The target is a DUF1642 domain-containing protein from Ligilactobacillus, or possibly one domain of it. Its binding site combines helices and loops, with acidic side chains, exposed backbone and hydrophobic patches close together. The binder is a 125-residue nanobody. Every structure here, and every effect on binding, comes from computation rather than experiment.

Target sequence: MTLEDKLQADFKKVSDVILGDDKQIRQAPKRKIKLPKVVFDRVEEFNIEENFDAGLTDYDIVNCILGNIDEGVYWEYLANKDVSLVPPTEFYQWLDEHRAYGATLIMLAVIYNNYELED

Starting nanobody: QVQLQESGGGLVQAGGSLRLSCAASGRTDSINAMGWFRQAPGKEREFVAAIRSSGDFRKYVDSVKGRFTISRDNSKNTVYLEMNSLKPEDTAVYYCGARENISERISPLSNYDYWGQGTQVTVSS

A model of the two together, with the target as the first chain:
Amino acid sequence: MTLEDKLQADFKKVSDVILGDDKQIRQAPKRKIKLPKVVFDRVEEFNIEENFDAGLTDYDIVNCILGNIDEGVYWEYLANKDVSLVPPTEFYQWLDEHRAYGATLIMLAVIYNNYELED
Amino acid sequence: QVQLQESGGGLVQAGGSLRLSCAASGRTDSINAMGWFRQAPGKEREFVAAIRSSGDFRKYVDSVKGRFTISRDNSKNTVYLEMNSLKPEDTAVYYCGARENISERISPLSNYDYWGQGTQVTVSS
């Protein structure tokens, strides 16, 4: 598998979510965003009803997933939760390998609440 | 800009039911949650219920749990509040609110950005 093959596969994942089928541009996503396990588990840890109840917006949730917790006024709220405040190394590695679209995929997965575990 | 229009209020006997509707228009794709608040005469506005724009996350104030149900129809940009087993203490003006997906705020629990004009609910003994 070449680097070009990997890049094209990632680009297709984003394109499928954003464009739907090959003939439509500027359509809202029609398919669930497929996330690898390390990313999926991270999203599942923070995209929960308790955090919605506490008043966190989708943007707050994305920041938590990315490890940007000290950028919000909710630090004291999260400090008492059984959550991983720092993303695991494998999560950062995935983000680095997918710099062009990785954070965007996470943001769309949370905003649309429309994602699934990648096979 | 988002505009919110409530409807469905009215007069009902205790134990009765009402369904409130809130239709949203404008730039609704930026809205993360919609909810209901109420204000009785001489009292502060209080939170009643909220629903996330996507998924099934909902929140209720304790006093209405089991009696009120919030739901949405995204194809109509409308949120509903089904109110059952109504009590005289439920009498208030009910306001629909909507909150932005991204917000810089001082308090994360006080983060609704748009409001409707309100609809009166009166529950008689």

Numbering runs sequentially along each chain, without an antibody scheme. All mutations are in the nanobody, and each variant is built on and compared with the incumbent, the best design so far.

## Positions 52 and 54

What do R52G and S54T do in CDR2? They make predicted binding much weaker, leaving no reliable bound structure. The binder's Arg52 forms a salt bridge with target Asp58, packs against target Phe52, and hydrogen-bonds to Asn47 and the Val110 backbone. Glycine has no side chain for any of this. The binder's Ser54 hydrogen-bonds to the target's Ile111 backbone and rests on Tyr112, where threonine's extra methyl might crowd it. Either mutation could be responsible.

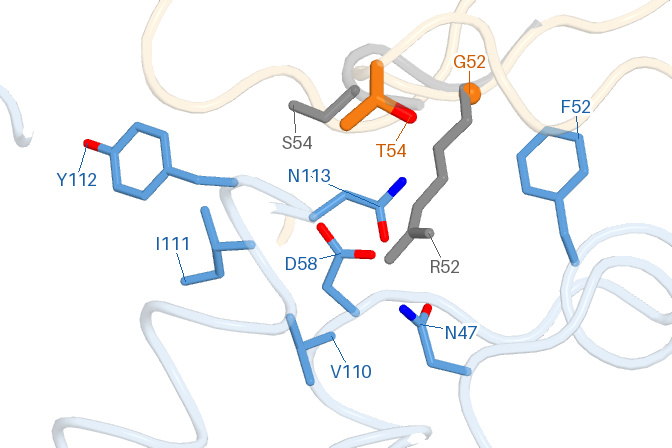
R52G and S54T near target Asn47, Phe52, Asp58 and Ile111, with old side chains gray, new ones orange and target residues blue. Here and below, any dashes link polar atoms that lie close in one sampled model; a bond that most other predictions lack is treated as absent in the text.

## Positions 32 and 52

How does N32D fare with R52F? Predicted binding falls sharply, and the nanobody has no convincing placement. In CDR1, Asn32 rests on target Thr57 and hydrogen-bonds to Asp58, so aspartate puts one acid beside another. Phenylalanine at binder position 52 offers bulk, but not arginine's charge or hydrogen bonds. Together, the mutations probably make the surroundings of target Asp58 too negative.

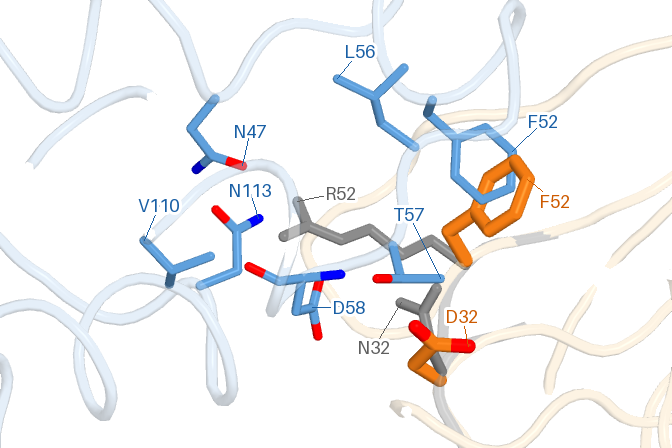
R52F and N32D with target Asn47, Phe52, Thr57 and Asp58.

## Positions 55 and 106

What about G55A with I106E? Binding is predicted to be far weaker, with no settled pose. The binder's Gly55, in CDR2, only grazes target Asn113, and Ile106 in CDR3 has no lasting contact, so the contacts offer little explanation. Glycine may allow a loop shape that alanine resists.

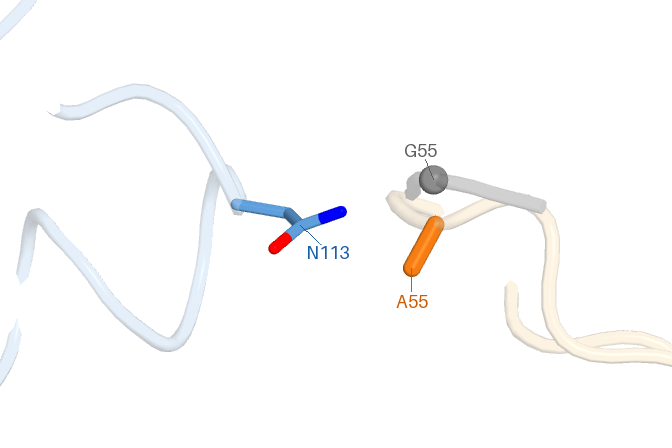
G55A beside target Asn113.

## Positions 54 and 101

What follows from S54T and N101E? The result is much weaker predicted binding and an uncertain complex. The binder's Asn101, in CDR3, lies against target Asp58 and hydrogen-bonds through its backbone to Thr57. Glutamate there could be repelled by Asp58. However, S54T again alters the residue facing target Ile111 and Tyr112, so the blame cannot be assigned.

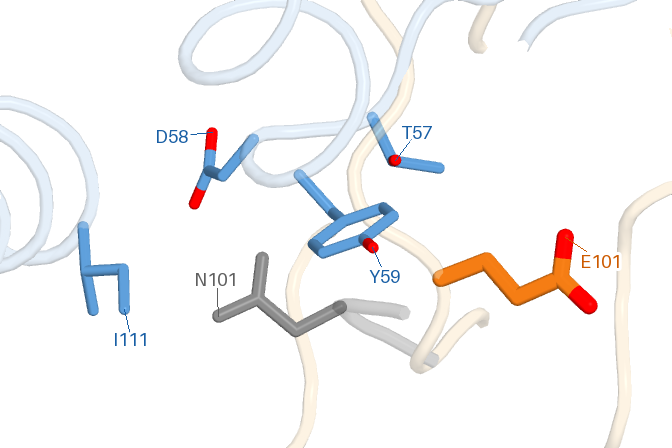
N101E with target Thr57, Asp58, Tyr59 and Ile111.

## Positions 57 and 105

Where do F57K and R105Q lead? To far weaker predicted binding, without a dependable pose. The ring of the binder's Phe57, in CDR2, spreads across target Asn47, Ile48, Glu49 and Phe52, a surface that slender, charged lysine would probably cover poorly. In CDR3, glutamine cannot reproduce the salt bridge from Arg105 to target Asp60. Both are plausible losses.

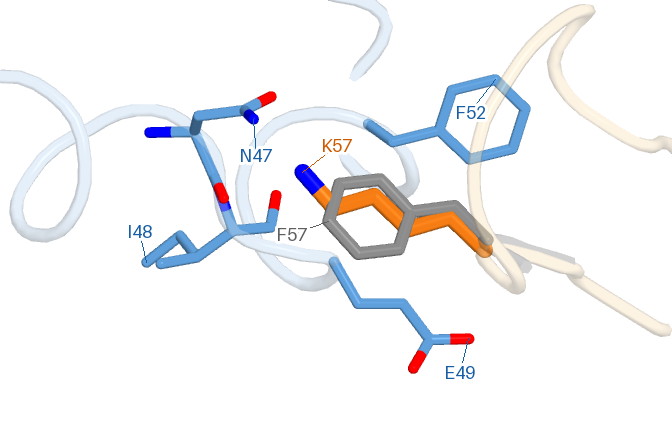
F57K with target Asn47, Ile48, Glu49 and Phe52.

## Positions 51 and 109

How does the design respond to I51V and L109F? Its predicted binding weakens greatly, and no clear binding mode remains. The binder's Ile51 in CDR2 just brushes target Phe52, while Leu109 in CDR3 makes no consistent contact. Both swaps stay hydrophobic, and the interface does not account for the result. Altered packing within the nanobody is one possibility.

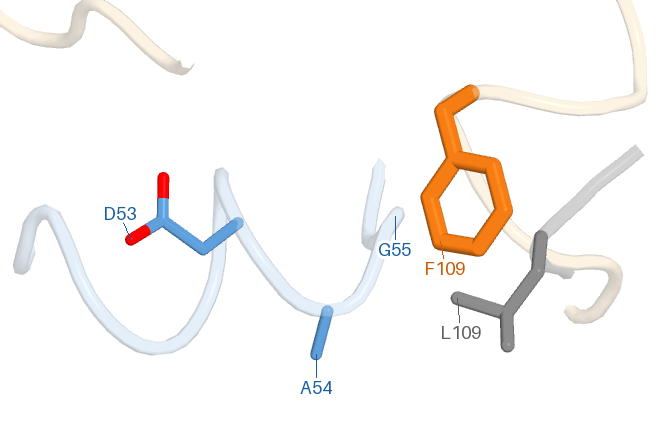
L109F near target Asp53, Ala54 and Gly55.

## Positions 32 and 101

What do N32D and N101M do together? They make predicted binding stronger, and this variant becomes the incumbent. The binder's Asn101 lay against target Asp58, whereas Met101 packs against Phe11 and Ile111 and keeps the backbone hydrogen bond to Thr57. A flexible, nonpolar side chain seems well suited to that hydrophobic pair.

The binder's Asp32 still rests on target Thr57, and now packs against Asp58 and hydrogen-bonds to its backbone, despite their like charges. Neither mutation is tested alone, so they share the credit. Since Asp32 can be accommodated, R52F looks the likelier problem in the earlier pairing.

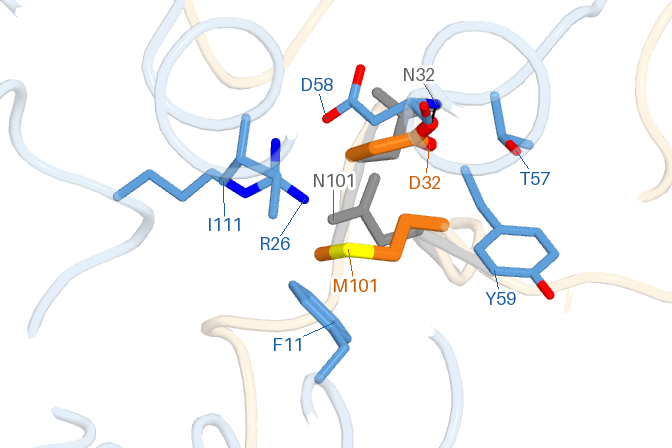
N101M and N32D with target Phe11, Thr57, Asp58 and Ile111.

## Positions 56 and 108

What happens with D56N and P108M? Predicted binding is much weaker than the incumbent's, and the pose becomes unreliable. The binder's Asp56 in CDR2 has only a faint contact with target Glu49, and Pro108 in CDR3 has no steady partner. The contacts leave this unexplained, though losing proline's rigid ring could loosen the loop.

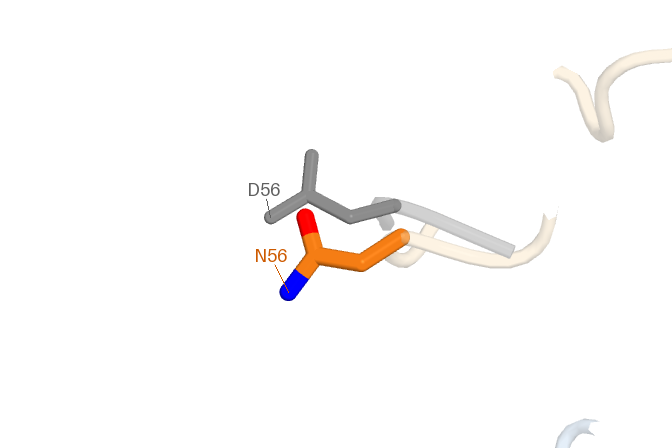
A close-up of D56N, with no target residue near enough to be drawn.

## Positions 52 and 58

What is the effect of R52A with R58T? A large drop in predicted binding, with no trustworthy complex. Alanine cannot reach the target partners of Arg52, which in the incumbent are Asn47, Phe52, Asp58, Val110 and Asn113. The binder's Arg58, also in CDR2, hydrogen-bonds to target Glu49 through its backbone, which threonine could in principle still do. That points toward Arg52, although it has never been replaced alone.

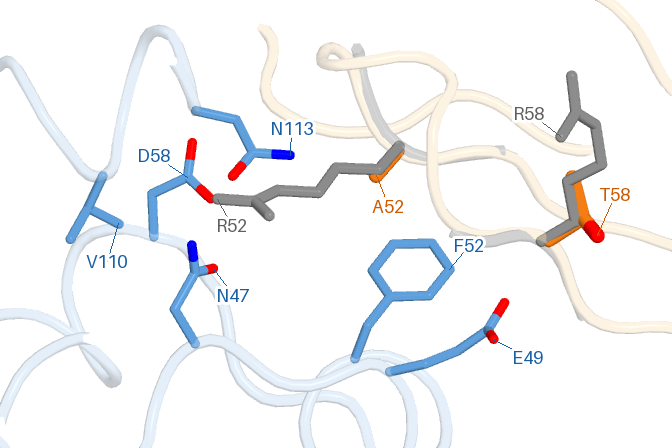
R52A and R58T with target Asn47, Glu49, Phe52 and Asp58.

## Positions 30 and 32

How do S30D and D32P play out in CDR1? Predicted binding is far weaker, and the nanobody finds no definite position. Its Ser30 only skims target Phe11 and Arg26, but Asp32 packs on Thr57 and Asp58 and hydrogen-bonds to the latter's backbone. Proline has no hydrogen to donate and restricts the loop's shape, so it may disrupt that fit. The added charge at position 30 could also contribute.

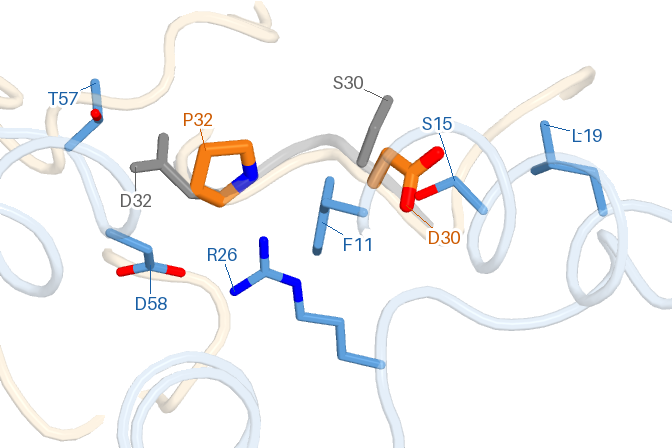
D32P and S30D with target Phe11, Arg26, Thr57 and Asp58.

## Positions 30 and 108

What comes of S30G and P108E? Much weaker predicted binding, and no credible pose. The binder's Ser30 is marginal to the interface and Pro108 makes no regular contact, so no obvious interaction is lost. Adding a glycine to CDR1 and removing a proline from CDR3 might make both loops floppier.

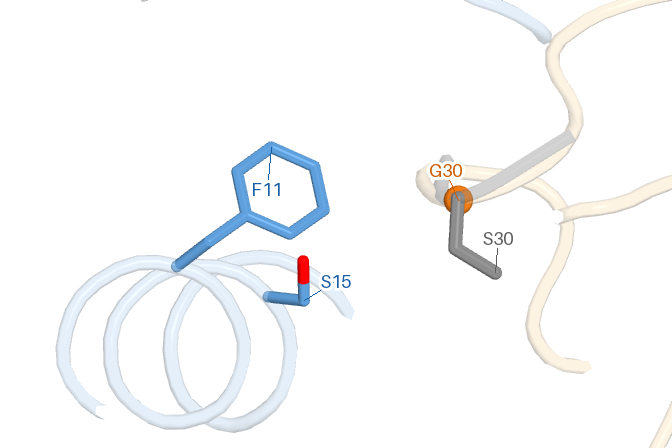
S30G near target Phe11 and Ser15.

## Positions 32 and 101 again

What do D32N and M101R bring? Binding comes out far weaker in the prediction, with the placement in doubt. The binder's position 32 gives up aspartate's contacts with target Thr57 and Asp58 and returns to asparagine, so this variant differs from the starting nanobody only by Arg101. That makes arginine the main suspect. Its long, charged side chain is probably a poor match for target Phe11 and Ile111, where methionine packs, even with Asp58 nearby.

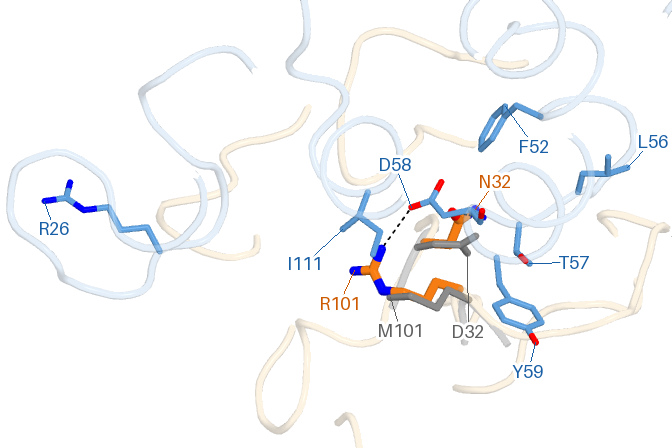
M101R and D32N with target Thr57, Asp58, Tyr59 and Ile111.

## Positions 26 and 59

How does G26N combine with K59V? The pair greatly weakens predicted binding and leaves the complex ill-defined. The binder's Lys59, in CDR2, lies along target Asp53 and hydrogen-bonds to its backbone. Valine is shorter and lacks lysine's amino group. Gly26 in CDR1 has no stable contact, but replacing it might change the loop's shape.

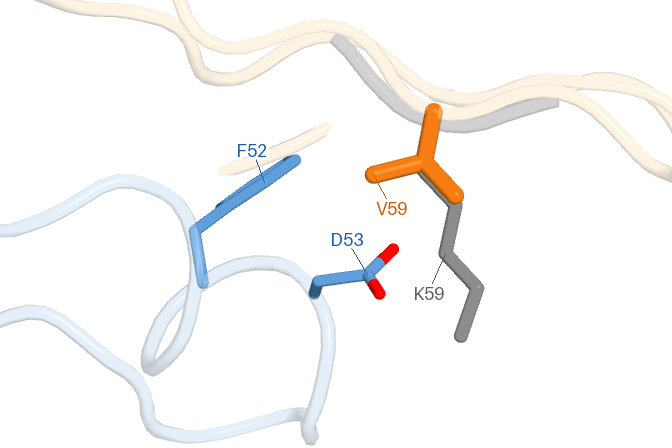
K59V with target Phe52 and Asp53.

## Positions 33 and 110

What happens under A33W and S110Q? Predicted binding drops steeply, and no pose is convincing. The binder's Ala33, in CDR1, sits directly against target Phe52, where there may be no room for tryptophan's two rings. Ser110 in CDR3 has no persistent contact, so crowding at position 33 is the simpler explanation, though an unproven one.

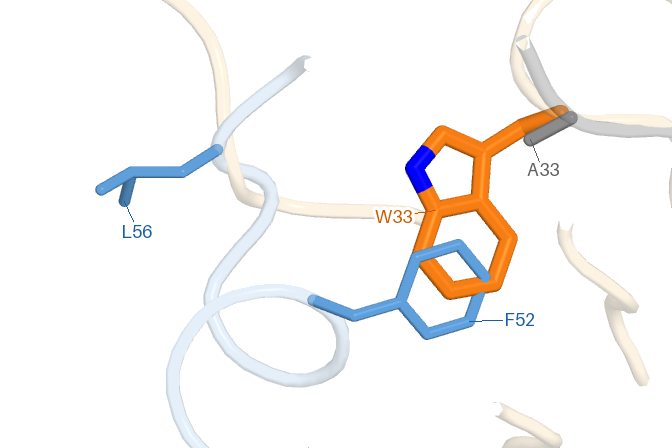
A33W with target Phe52 and Leu56.

## Positions 28 and 106

What do T28R and I106K do? Predicted binding is stronger, and the variant replaces the incumbent. In CDR1, Thr28 only brushed target Gln24 and Ile25. Arg28 forms a salt bridge with target Asp22, packs against Lys23 and Ile25, and hydrogen-bonds to the Lys23 backbone, including through its own backbone. Arginine's reach and charge appear to suit this loop.

The binder's Arg27 and Asp29 now also pack against target Lys23, although Arg27 brings a like charge close, and framework Asn77 loses its hydrogen bond to the Lys23 backbone. In CDR3, Lys106 grazes target Val73 and Tyr74 just as isoleucine did. The contacts suggest T28R matters more, but no variant separates the two.

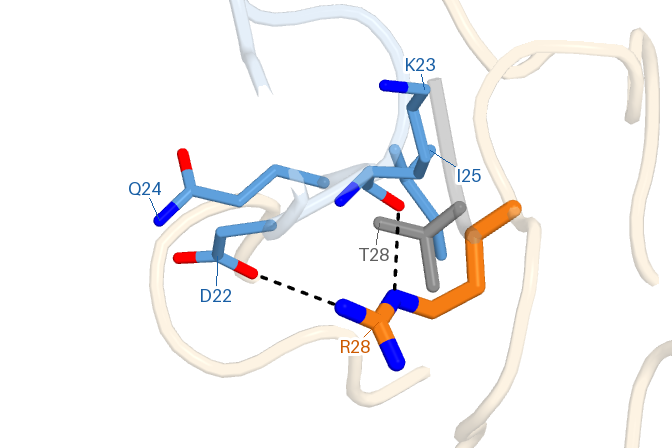
T28R with target Asp22, Lys23, Gln24 and Ile25.

## The resulting design

The best design overall carries T28R, N32D, N101M and I106K. Its interface is modelled with confidence, and its predicted binding is far stronger than the starting nanobody's.

Final sequence: QVQLQESGGGLVQAGGSLRLSCAASGRRDSIDAMGWFRQAPGKEREFVAAIRSSGDFRKYVDSVKGRFTISRDNSKNTVYLEMNSLKPEDTAVYYCGAREMISERKSPLSNYDYWGQGTQVTVSS

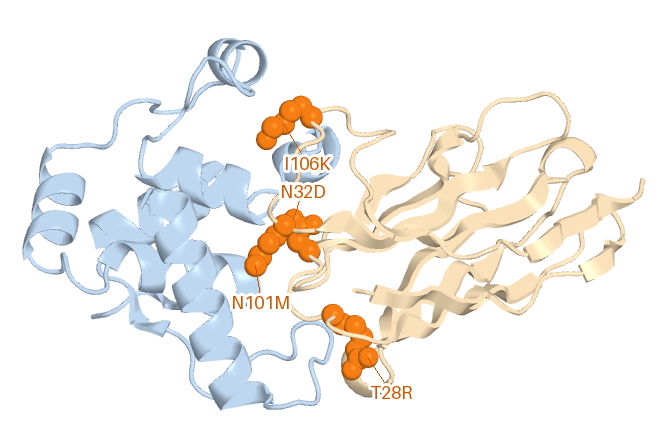
The whole final complex, with the target pale blue, the binder pale orange and the side chains that differ from the start as orange spheres.

## What this target wants

The predictions favor a CDR2 with arginine at position 52, pairing with target Asp58 and hydrogen-bonding around it. Alongside it sit a small hydroxyl residue at 54 for the target's Ile111 backbone, an aromatic ring at 57 for the surface around target Phe52, and lysine at 59 for target Asp53. In CDR3, they favor flexible, nonpolar methionine at 101 against target Phe11 and Ile111, while Arg99 hydrogen-bonds to the backbone of target Gly55 and Leu56.

In CDR1, the favored residues are a small one at 33, a short polar one such as aspartate at 32, and arginine at 28 to reach target Asp22 and the Lys23 backbone. Framework Asn74 and Asn77 add hydrogen bonds to that same target loop.

The predictions argue against replacing the binder's Arg52 or Phe57, or placing charge at 101, bulk at 33 or proline at 32. They also urge caution with loop residues such as Gly55 and Pro108, which may matter despite making little contact. Because the mutations came in pairs, these preferences for single positions remain inferences.